# Interface edits in a nanobody against a Bacteriovorax BON domain-containing protein

The target is a BON domain-containing protein from Bacteriovorax, possibly a single domain of it.

Target sequence: MSERNIVIRSNEQVRKEIYKAVGEESGIDVHVHDGIVRLTGVVDTEESLDFIESTIRELPGVDDVENELTVKIVQ

Starting nanobody, numbered sequentially like the target: QVQLQESGGGLVQAGGSLRLSCAASGGTISSYNMGWFRQAPGKEREFVAASRRSASITYYADSVRGRFTISRDNAKNTVYLEMNSLKPEDTAVYYCAAAPSRGGSLRRPENYDFWGQGTQVTVSS

Predicted starting complex, target first:
């Protein structure tokens, strides 16, 4: 019989998975500490901001997201 | 321009429950990120809970996580804060706030443009 899977992910492993999921050219900075993900940077739309966070929240090893992304001001 | 009116505050004994309502007019809540903040006498206003326009994305202060729930009813254009297992430390004026789609942390009050007048919650021991 298999035991329960306990998966422990390092901060760097989680960070790499985040960039894989959202795209490394996204222009966001990702900091990970003990399952808490902090996002900074500028995105084009609120829809992108929401999508990025919802995508990250689904990843293993992510317990919470501190979303500090801002939406580009267009004149 | 959206206007917000809180209701549902009152006096409750420790361990009790309350549900706060924040009715919006002049705009639809589906277009805003929504937050709840509170301020006790002699203290700074503190973050309680927030909901991005996508209601599946919510945030809670550590002090209320597991006890409070933010939710929306788009048909009634109303945001709720369901408060369970209330403690005397939860005594405060509770404010509803709305932020347009600019981004930024929903935990910071300076990122919200529209505020209600507040509703008093008092938790007796």
């Amino acid at each position: 019989m298999s035991e329960r899977n306990i998966v422990i992910r390092s901060n760097e492993q989680v960070r790499k998975e985040i960039y894989k999921a959202v795209g490394e050219e996204s222009g966001i900075d990702v900091h990970v500490h003990d399952g808490i993900v902090r996002l900074t940077g500028v995105v084009d739309t609120e829809e992108s901001l929401d999508f990025i966070e919802s995508t990250i929240r689904e990843l293993p090893g992510v317990d919470d997201v501190e979303n500090e992304l801002t939406v580009k001001i267009v004149q | 321009q959206v206007q917000l009116q809180e209701s549902g505050g009152g006096l409750v004994q420790a361990g009790g429950s309350l549900r706060l309502s924040c009715a919006a007019s002049g705009g639809t809540i589906s277009s805003y990120n929504m937050g709840w903040f509170r301020q006790a006498p002699g203290k700074e206003r503190e973050f309680v809970a927030a909901s991005r326009r996508s209601a599946s994305i919510t945030y809670y202060a550590d002090s209320v996580r597991g006890r409070f729930t933010i939710s929306r009813d788009n048909a009634k254009n109303t945001v709720y804060l369901e408060m369970n297992s209330l403690k005397p430390e939860d005594t405060a004026v509770y404010y509803c706030a709305a932020a347009p789609s600019r981004g930024g942390s929903l935990r910071r009050p300076e990122n919200y443009d529209f505020w209600g007048q507040g509703t008093q919650v008092t938790v007796s021991s």

All structures here are computed, so every effect on binding is a prediction, not a measurement.

1. The first round makes Gly103Thr and Ser105Gln in the binder's CDR3 loop. Gly103 grazes target Glu46, Leu49 and Leu69 through Val71, while Ser105 brushes target Asn67 and Glu68. This form is predicted to grip less tightly than the starting design, which is kept. The variant has no reliable pose, but added bulk may crowd the loop against the target.

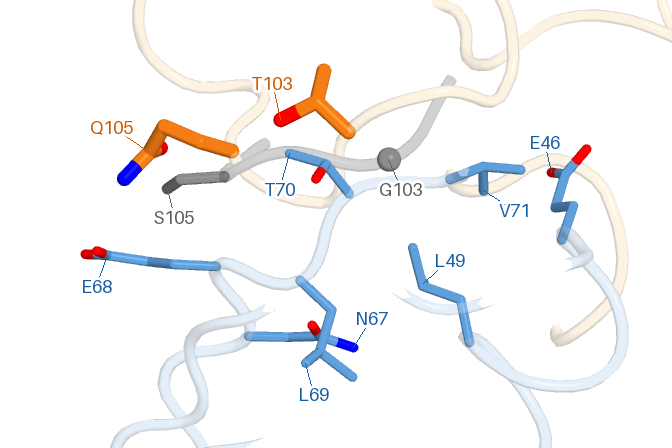
Gly103Thr and Ser105Gln, with old side chains in gray, new ones in orange, and target Glu46, Leu49 and Asn67 through Val71 in blue. Dashes in these pictures mark polar contacts in a single prediction; the text follows the consensus of the predictions, so the two can differ.

2. Asn33Tyr in CDR1 joins Gly103Tyr, Ser105Ile and Arg108Tyr. Asn33 skims target Glu46, Gly103 and Ser105 make light contacts, and Arg108 forms a salt bridge with target Glu68. Checked in silico, the set looks like a downgrade. Its contacts are uncertain, although neutral tyrosine cannot replace Arg108's charge pair.

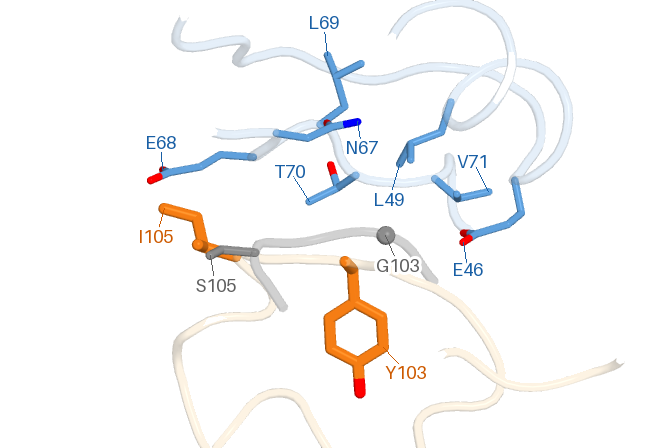
Gly103Tyr and Ser105Ile, overlaid on the earlier pose near target Asn67 through Val71.

3. The edits are Arg53Gln and Ile57Asn in CDR2, plus Ser105Thr and Arg107Ile. Arg53 and Arg107 pair with target Asp50 and Asp64, respectively, and Ile57 rests on the target helix at Asp50, Glu53 and Ser54. The predicted effect is a looser hold. No dependable pose emerges; removing two positive charges facing an acidic surface is a plausible cause.

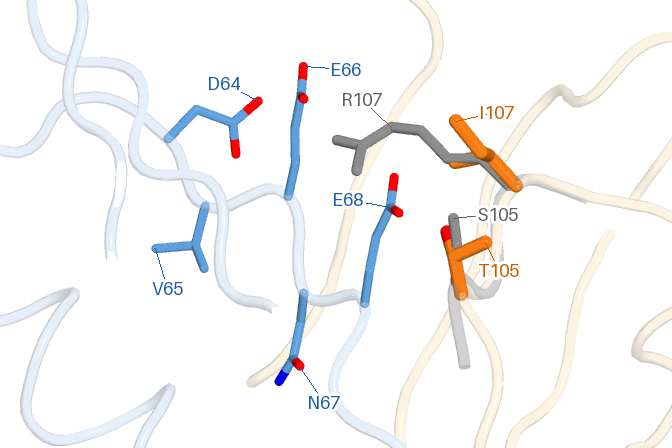
Ser105Thr and Arg107Ile, overlaid on the earlier pose near target Asp64 through Glu68.

4. This round makes Ser54Ile and Ser56Ala in CDR2. Binder Ser54 just reaches target Asp50, and Ser56 has no lasting contact. Predicted recognition improves over the starting design, and both edits are carried forward. Ile54 lies against target Glu46 and Glu47, while Ala56 stays free of the target. Target Asp50 loses its contact with Ile57 but gains a salt bridge with Arg52, along with packing and a backbone hydrogen bond from Ala55. Isoleucine may seat the loop by covering the glutamates' nonpolar stems, though neither edit is tested alone.

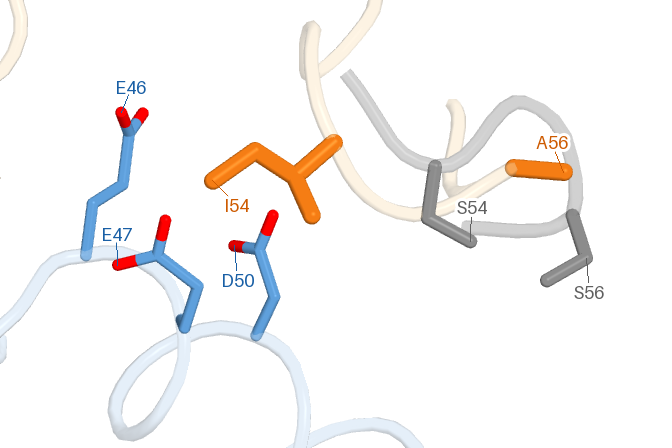
Ser54Ile and Ser56Ala with target Glu46, Glu47 and Asp50.

5. Arg53Leu, Ile54Met and Gly103Leu come next. Arg53 now leans on and pairs with target Glu46, Ile54 covers target Glu46 and Glu47, and Gly103 skirts target Leu49 and Leu69 through Val71. Given these edits, the binder is expected to bind far worse than the best design so far. Its placement is unresolved, but both lost charge and crowding at position 103 could contribute.

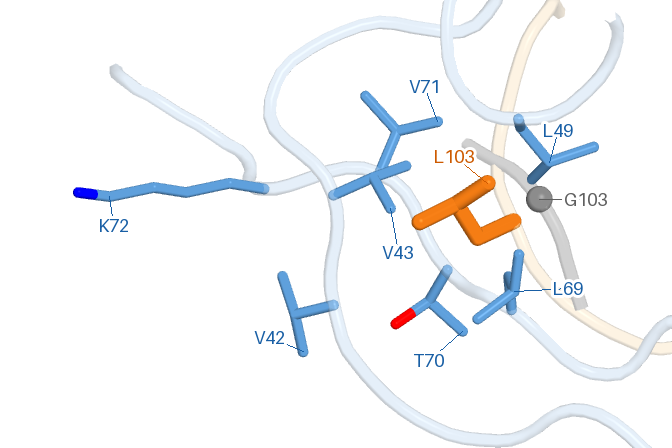
Gly103Leu, overlaid on the earlier pose near target Val42, Val43, Leu49 and Leu69 through Lys72.

6. Tyr59Lys is paired with Gly104Phe. Tyr59 lies against target Glu53 and hydrogen-bonds to it, while Gly104 bonds backbone to backbone with target Leu69. This form is predicted to grip far less tightly. Its contacts cannot be assigned. Lysine suits glutamate in charge but lacks tyrosine's packing surface, and phenylalanine may obstruct the close approach of the backbones.

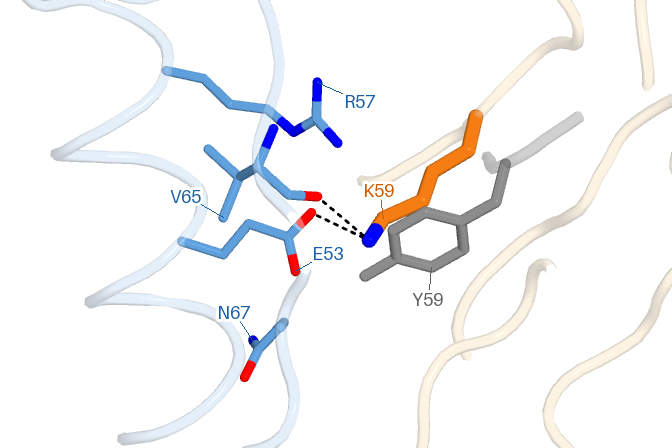
Tyr59Lys with target Glu53, Arg57, Val65 and Asn67.

7. This round combines Asn33Asp, Ala55Gly, Arg102Tyr and Asp113Asn. Asn33 now hydrogen-bonds to target Glu46, Ala55 holds target Asp50, Arg102 shares a backbone hydrogen bond with target Val71, and Asp113 has no stable target partner. In silico, the combination looks like a large downgrade. With four edits and no trustworthy pose, the contacts do not identify a cause.

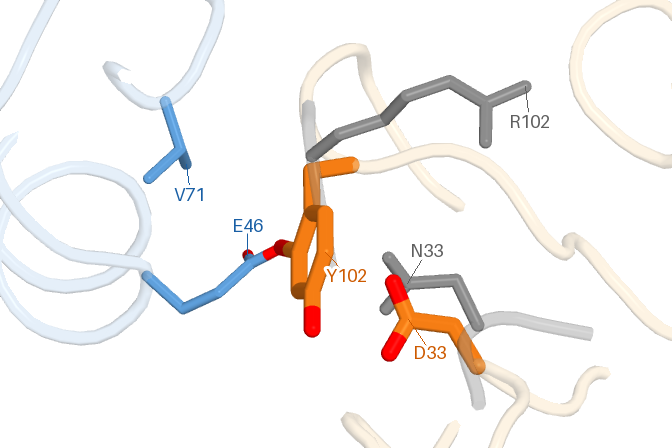
Arg102Tyr and Asn33Asp with target Glu46 and Val71.

8. The edits are Ala55Tyr, Tyr59Trp, Gly103Ser and Arg107Thr. Ala55 and Tyr59 engage target Asp50 and Glu53, Gly103 makes glancing contacts, and Arg107 here only brushes target Asp64 and Glu66. The computed effect is a much looser hold, with no settled pose. Larger rings may fit poorly against the helix, and even serine may crowd position 103.

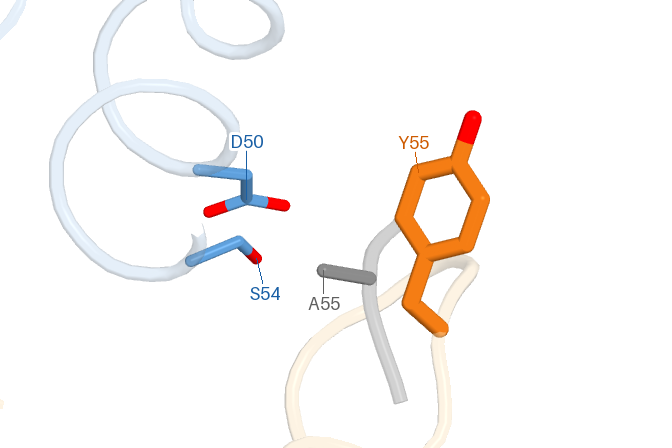
Ala55Tyr, overlaid on the earlier pose near target Asp50 and Ser54.

9. Asn33Asp and Gly103Ala alter a hydrogen-bond partner of target Glu46 and the glycine beside target Leu69 through Val71. Predicted recognition is far poorer than in the best design so far. The new contacts are unknown. One possibility is that position 103 needs glycine's small size or backbone freedom, although this pair does not separate the edits.

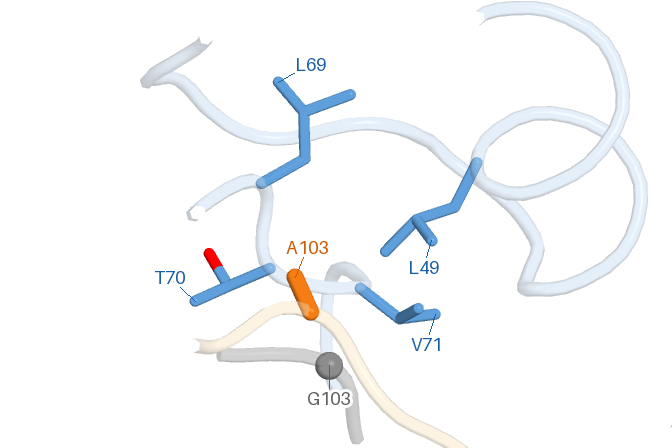
Gly103Ala, overlaid on the earlier pose near target Leu49 and Leu69 through Val71.

10. Ile54Ser accompanies Pro100Ala and Ser101Leu in CDR3. Ile54 covers target Glu46 and Glu47, Ser101 now hydrogen-bonds to that same Glu46, and Pro100 makes no persistent contact. With these edits, the binder is expected to bind far worse. It cannot be placed reliably, but giving up the isoleucine packing may be part of the cost.

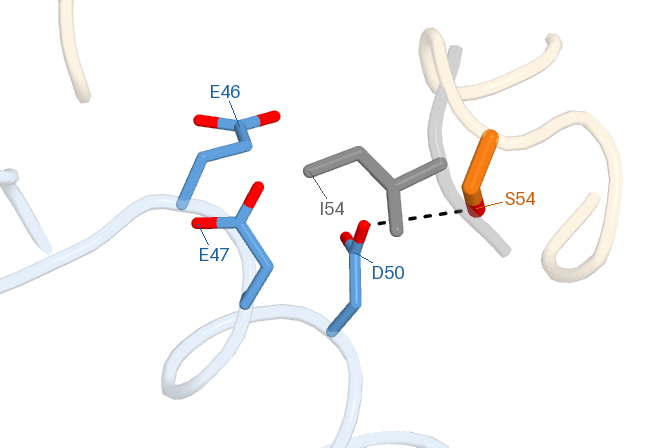
Ile54Ser with target Glu46, Glu47 and Asp50.

11. Asn33Asp and Ala55Gly are combined with Tyr112Phe in CDR3. Asn33 and Ala55 bond to target Glu46 and Asp50, respectively, while Tyr112 has no regular target contact. This form is predicted to grip more tightly and becomes the best design so far. Asp33 sits near the like charge of target Glu46, and Gly55 only grazes target Asp50. Arg52 trades its bridge to Asp50 for a hydrogen bond to the backbone of target Asn67, and Ser105 settles against target Glu68. The edited residues' own contacts do not explain the gain, which may reflect loop repositioning. Suspicion now shifts toward Arg102Tyr or Asp113Asn in round 7 and Gly103Ala in round 9.

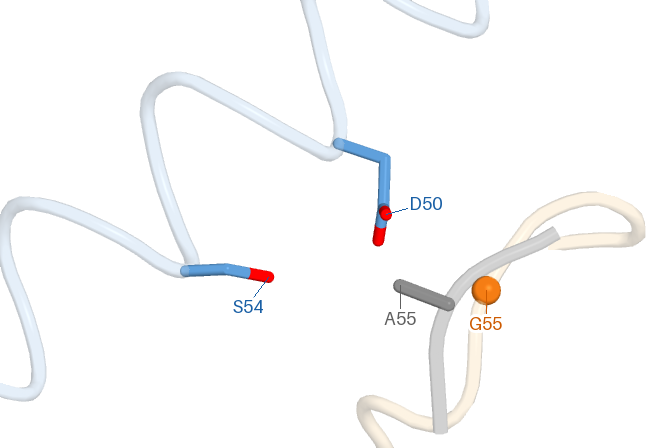
Ala55Gly with target Asp50 and Ser54.

12. This round makes Arg53Lys, Gly55Leu, Arg102Tyr and Gly103Ala. Arg53 pairs with target Glu46, Arg102 bonds to the backbone of target Val71, and both glycines touch the target lightly. Checked in silico, the set looks like a major downgrade. No clear pose results, but Arg102Tyr and Gly103Ala each recur from earlier losses, making either a plausible contributor.

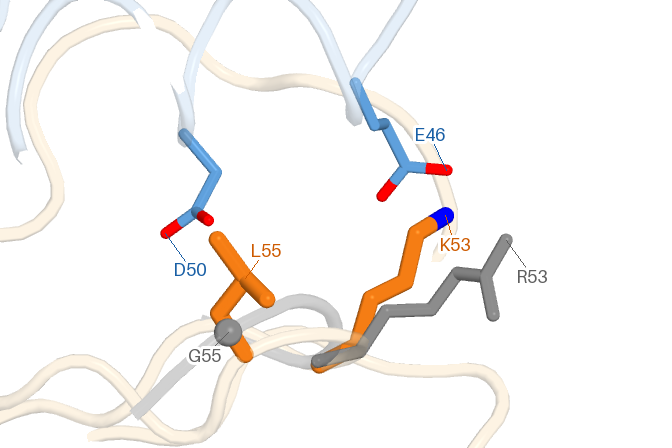
Gly55Leu and Arg53Lys, overlaid on the earlier pose near target Glu46 and Asp50.

13. The edits are Asp33Tyr, Ile54Arg and Ser105Asp. Asp33 lies near target Glu46, Ile54 presses against that residue, and Ser105 rests on target Glu68. The predicted effect is a far looser hold. The geometry is uncertain, but Asp105 could repel target Glu68, and arginine may not reproduce isoleucine's compact packing.

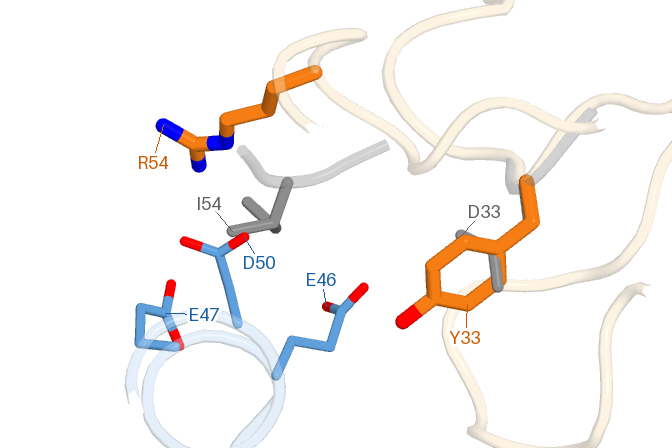
Ile54Arg and Asp33Tyr, overlaid on the earlier pose near target Glu46, Glu47 and Asp50.

14. Ala99Ser, Pro100Ala, Ser101Arg and Pro109Leu all fall in CDR3. Of the old residues, only Ser101 has a consistent contact, a hydrogen bond to target Glu46. Predicted recognition improves over the best design so far, and all four edits are kept. None of the new residues steadily touches the target. Instead, Arg102 gains a salt bridge with target Glu46 and packs against target Val71, while Glu46 loses both its bridge to Arg53 and its unfavorable closeness to Asp33. Replacing two prolines may let the loop present Arg102 better, but no single edit can be credited.

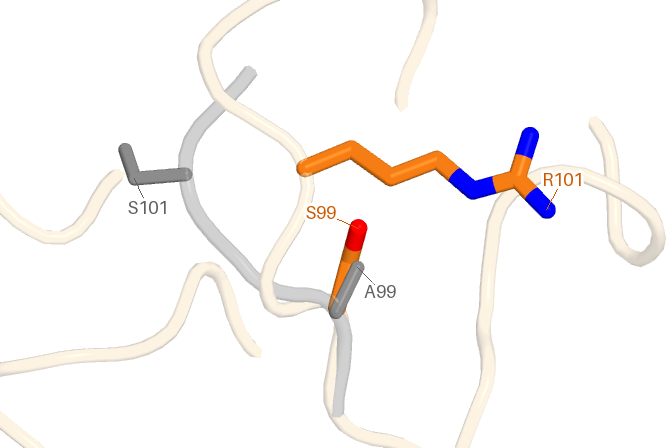
Ser101Arg and Ala99Ser, with the old binder overlaid on the new pose and no target residue near enough to draw.

15. This round combines Gly55Asn, Arg102Met, Gly104Val and Ser105Gln. Arg102 engages target Glu46 and Val71, Gly104 bonds to target Leu69, and the other two make faint contacts. This form is predicted to grip far less tightly. Its pose is undetermined, but methionine cannot keep the salt bridge, and branched valine may disturb the backbone pairing.

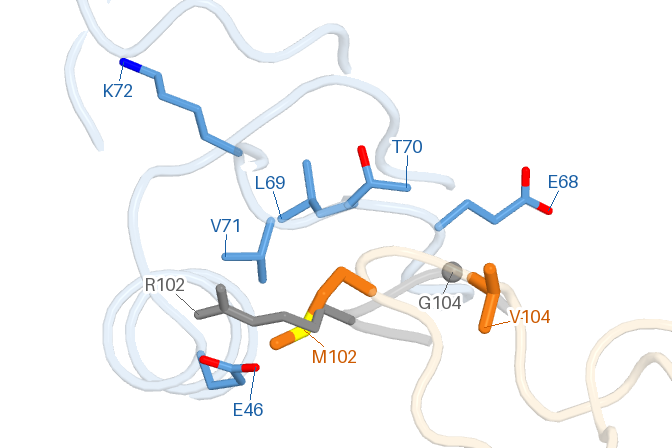
Arg102Met and Gly104Val, overlaid on the earlier pose near target Glu46 and Glu68 through Lys72.

16. Ile57Leu, Gly104Gln and Arg107Thr follow. Ile57 lies across target Glu53, Ser54 and Arg57, Gly104 bonds to target Leu69, and Arg107 again pairs with target Asp64. In silico, this looks like a steep downgrade. No contacts can be trusted, though the lost charge, a side chain at position 104 or altered packing on the helix could each matter.

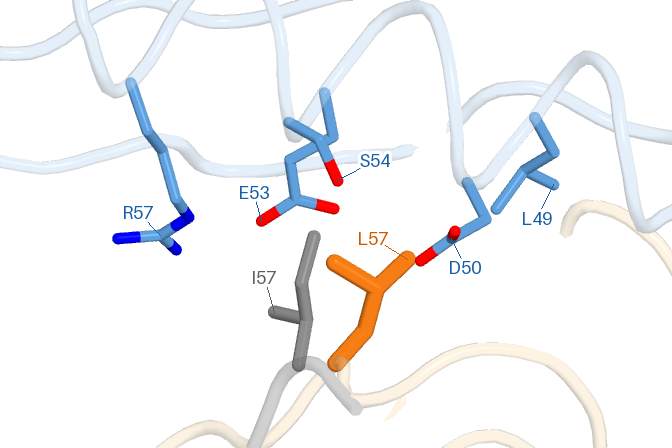
Ile57Leu, overlaid on the earlier pose near target Glu53, Ser54 and Arg57.

17. Gly55Asp, Gly104Leu and Arg107Phe replace residues that meet target Asp50, Leu69 and Asp64, respectively. The computed effect is a much looser hold, again without a credible pose. Asp55 would put one acid near another, while the remaining edits remove the same glycine and arginine as round 16.

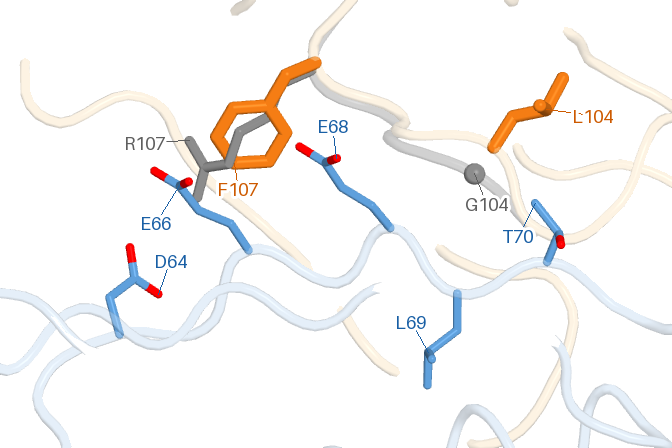
Gly104Leu and Arg107Phe, overlaid on the earlier pose near target Asp64, Glu66 and Glu68 through Thr70.

18. Arg53Val and Arg102Asn replace two arginines at target Glu46: Arg53 rests against it, and Arg102 pairs with it while holding target Val71. Given these edits, the binder is expected to bind far worse. The new arrangement is unclear, but stripping positive charge and long side chains from around this glutamate is a likely reason.

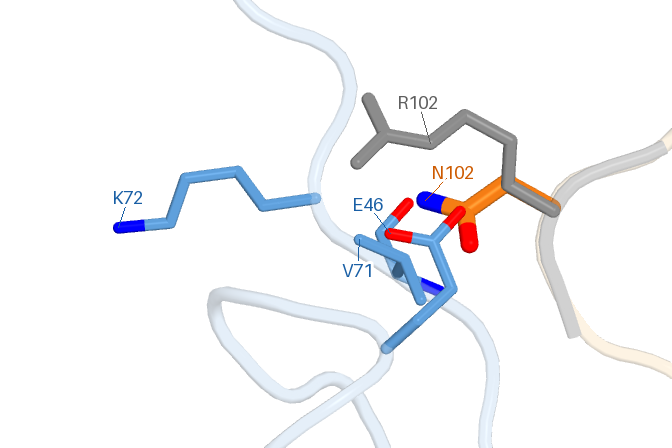
Arg102Asn, overlaid on the earlier pose near target Glu46, Val71 and Lys72.

The best design overall comes from round 14 and carries Asn33Asp, Ser54Ile, Ala55Gly, Ser56Ala, Ala99Ser, Pro100Ala, Ser101Arg, Pro109Leu and Tyr112Phe. It is predicted to bind far better than the start, with moderate confidence in its modeled interface.

Final sequence: QVQLQESGGGLVQAGGSLRLSCAASGGTISSYDMGWFRQAPGKEREFVAASRRIGAITYYADSVRGRFTISRDNAKNTVYLEMNSLKPEDTAVYYCAASARRGGSLRRLENFDFWGQGTQVTVSS

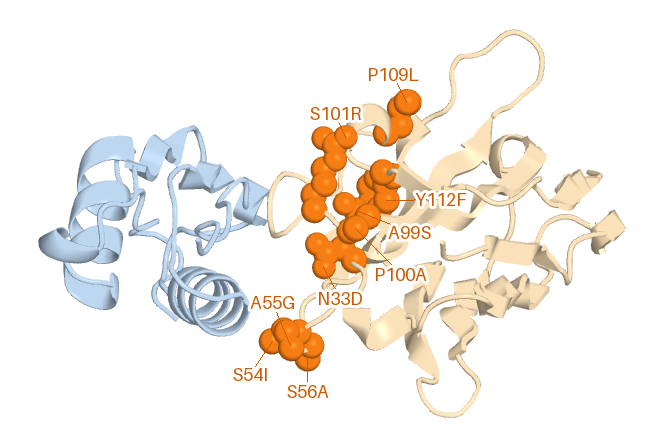
The final complex, with the target in pale blue, the binder in pale orange and side chains that differ from the start as orange spheres.

The predictions favor a binder that meets this target's acids with positive charge: Arg102 at target Glu46, Arg107 and framework Arg65 at target Asp64, and Arg108 at target Glu68. Along the target helix, they favor CDR2 side chains that pack well. Ile54 and Ile57 supply branched nonpolar surfaces, Tyr59 offers a ring and a hydrogen bond to target Glu53, and Arg52 and Arg53 lie against target Leu49 and Glu46, with Arg52 also bonding to the backbone of target Asn67.

In CDR3, the predictions favor keeping Gly103 and Gly104, where the backbones of residues 102 and 104 pair with target Val71 and Leu69. Every variant that replaces either glycine or an interface arginine fares worse, although always alongside other edits. Those substitutions are best avoided, as are bulk at position 55 and, more tentatively, acids at 55 or 105. The predicted gains come from sets of edits that preserve this core and adjust the residues around it.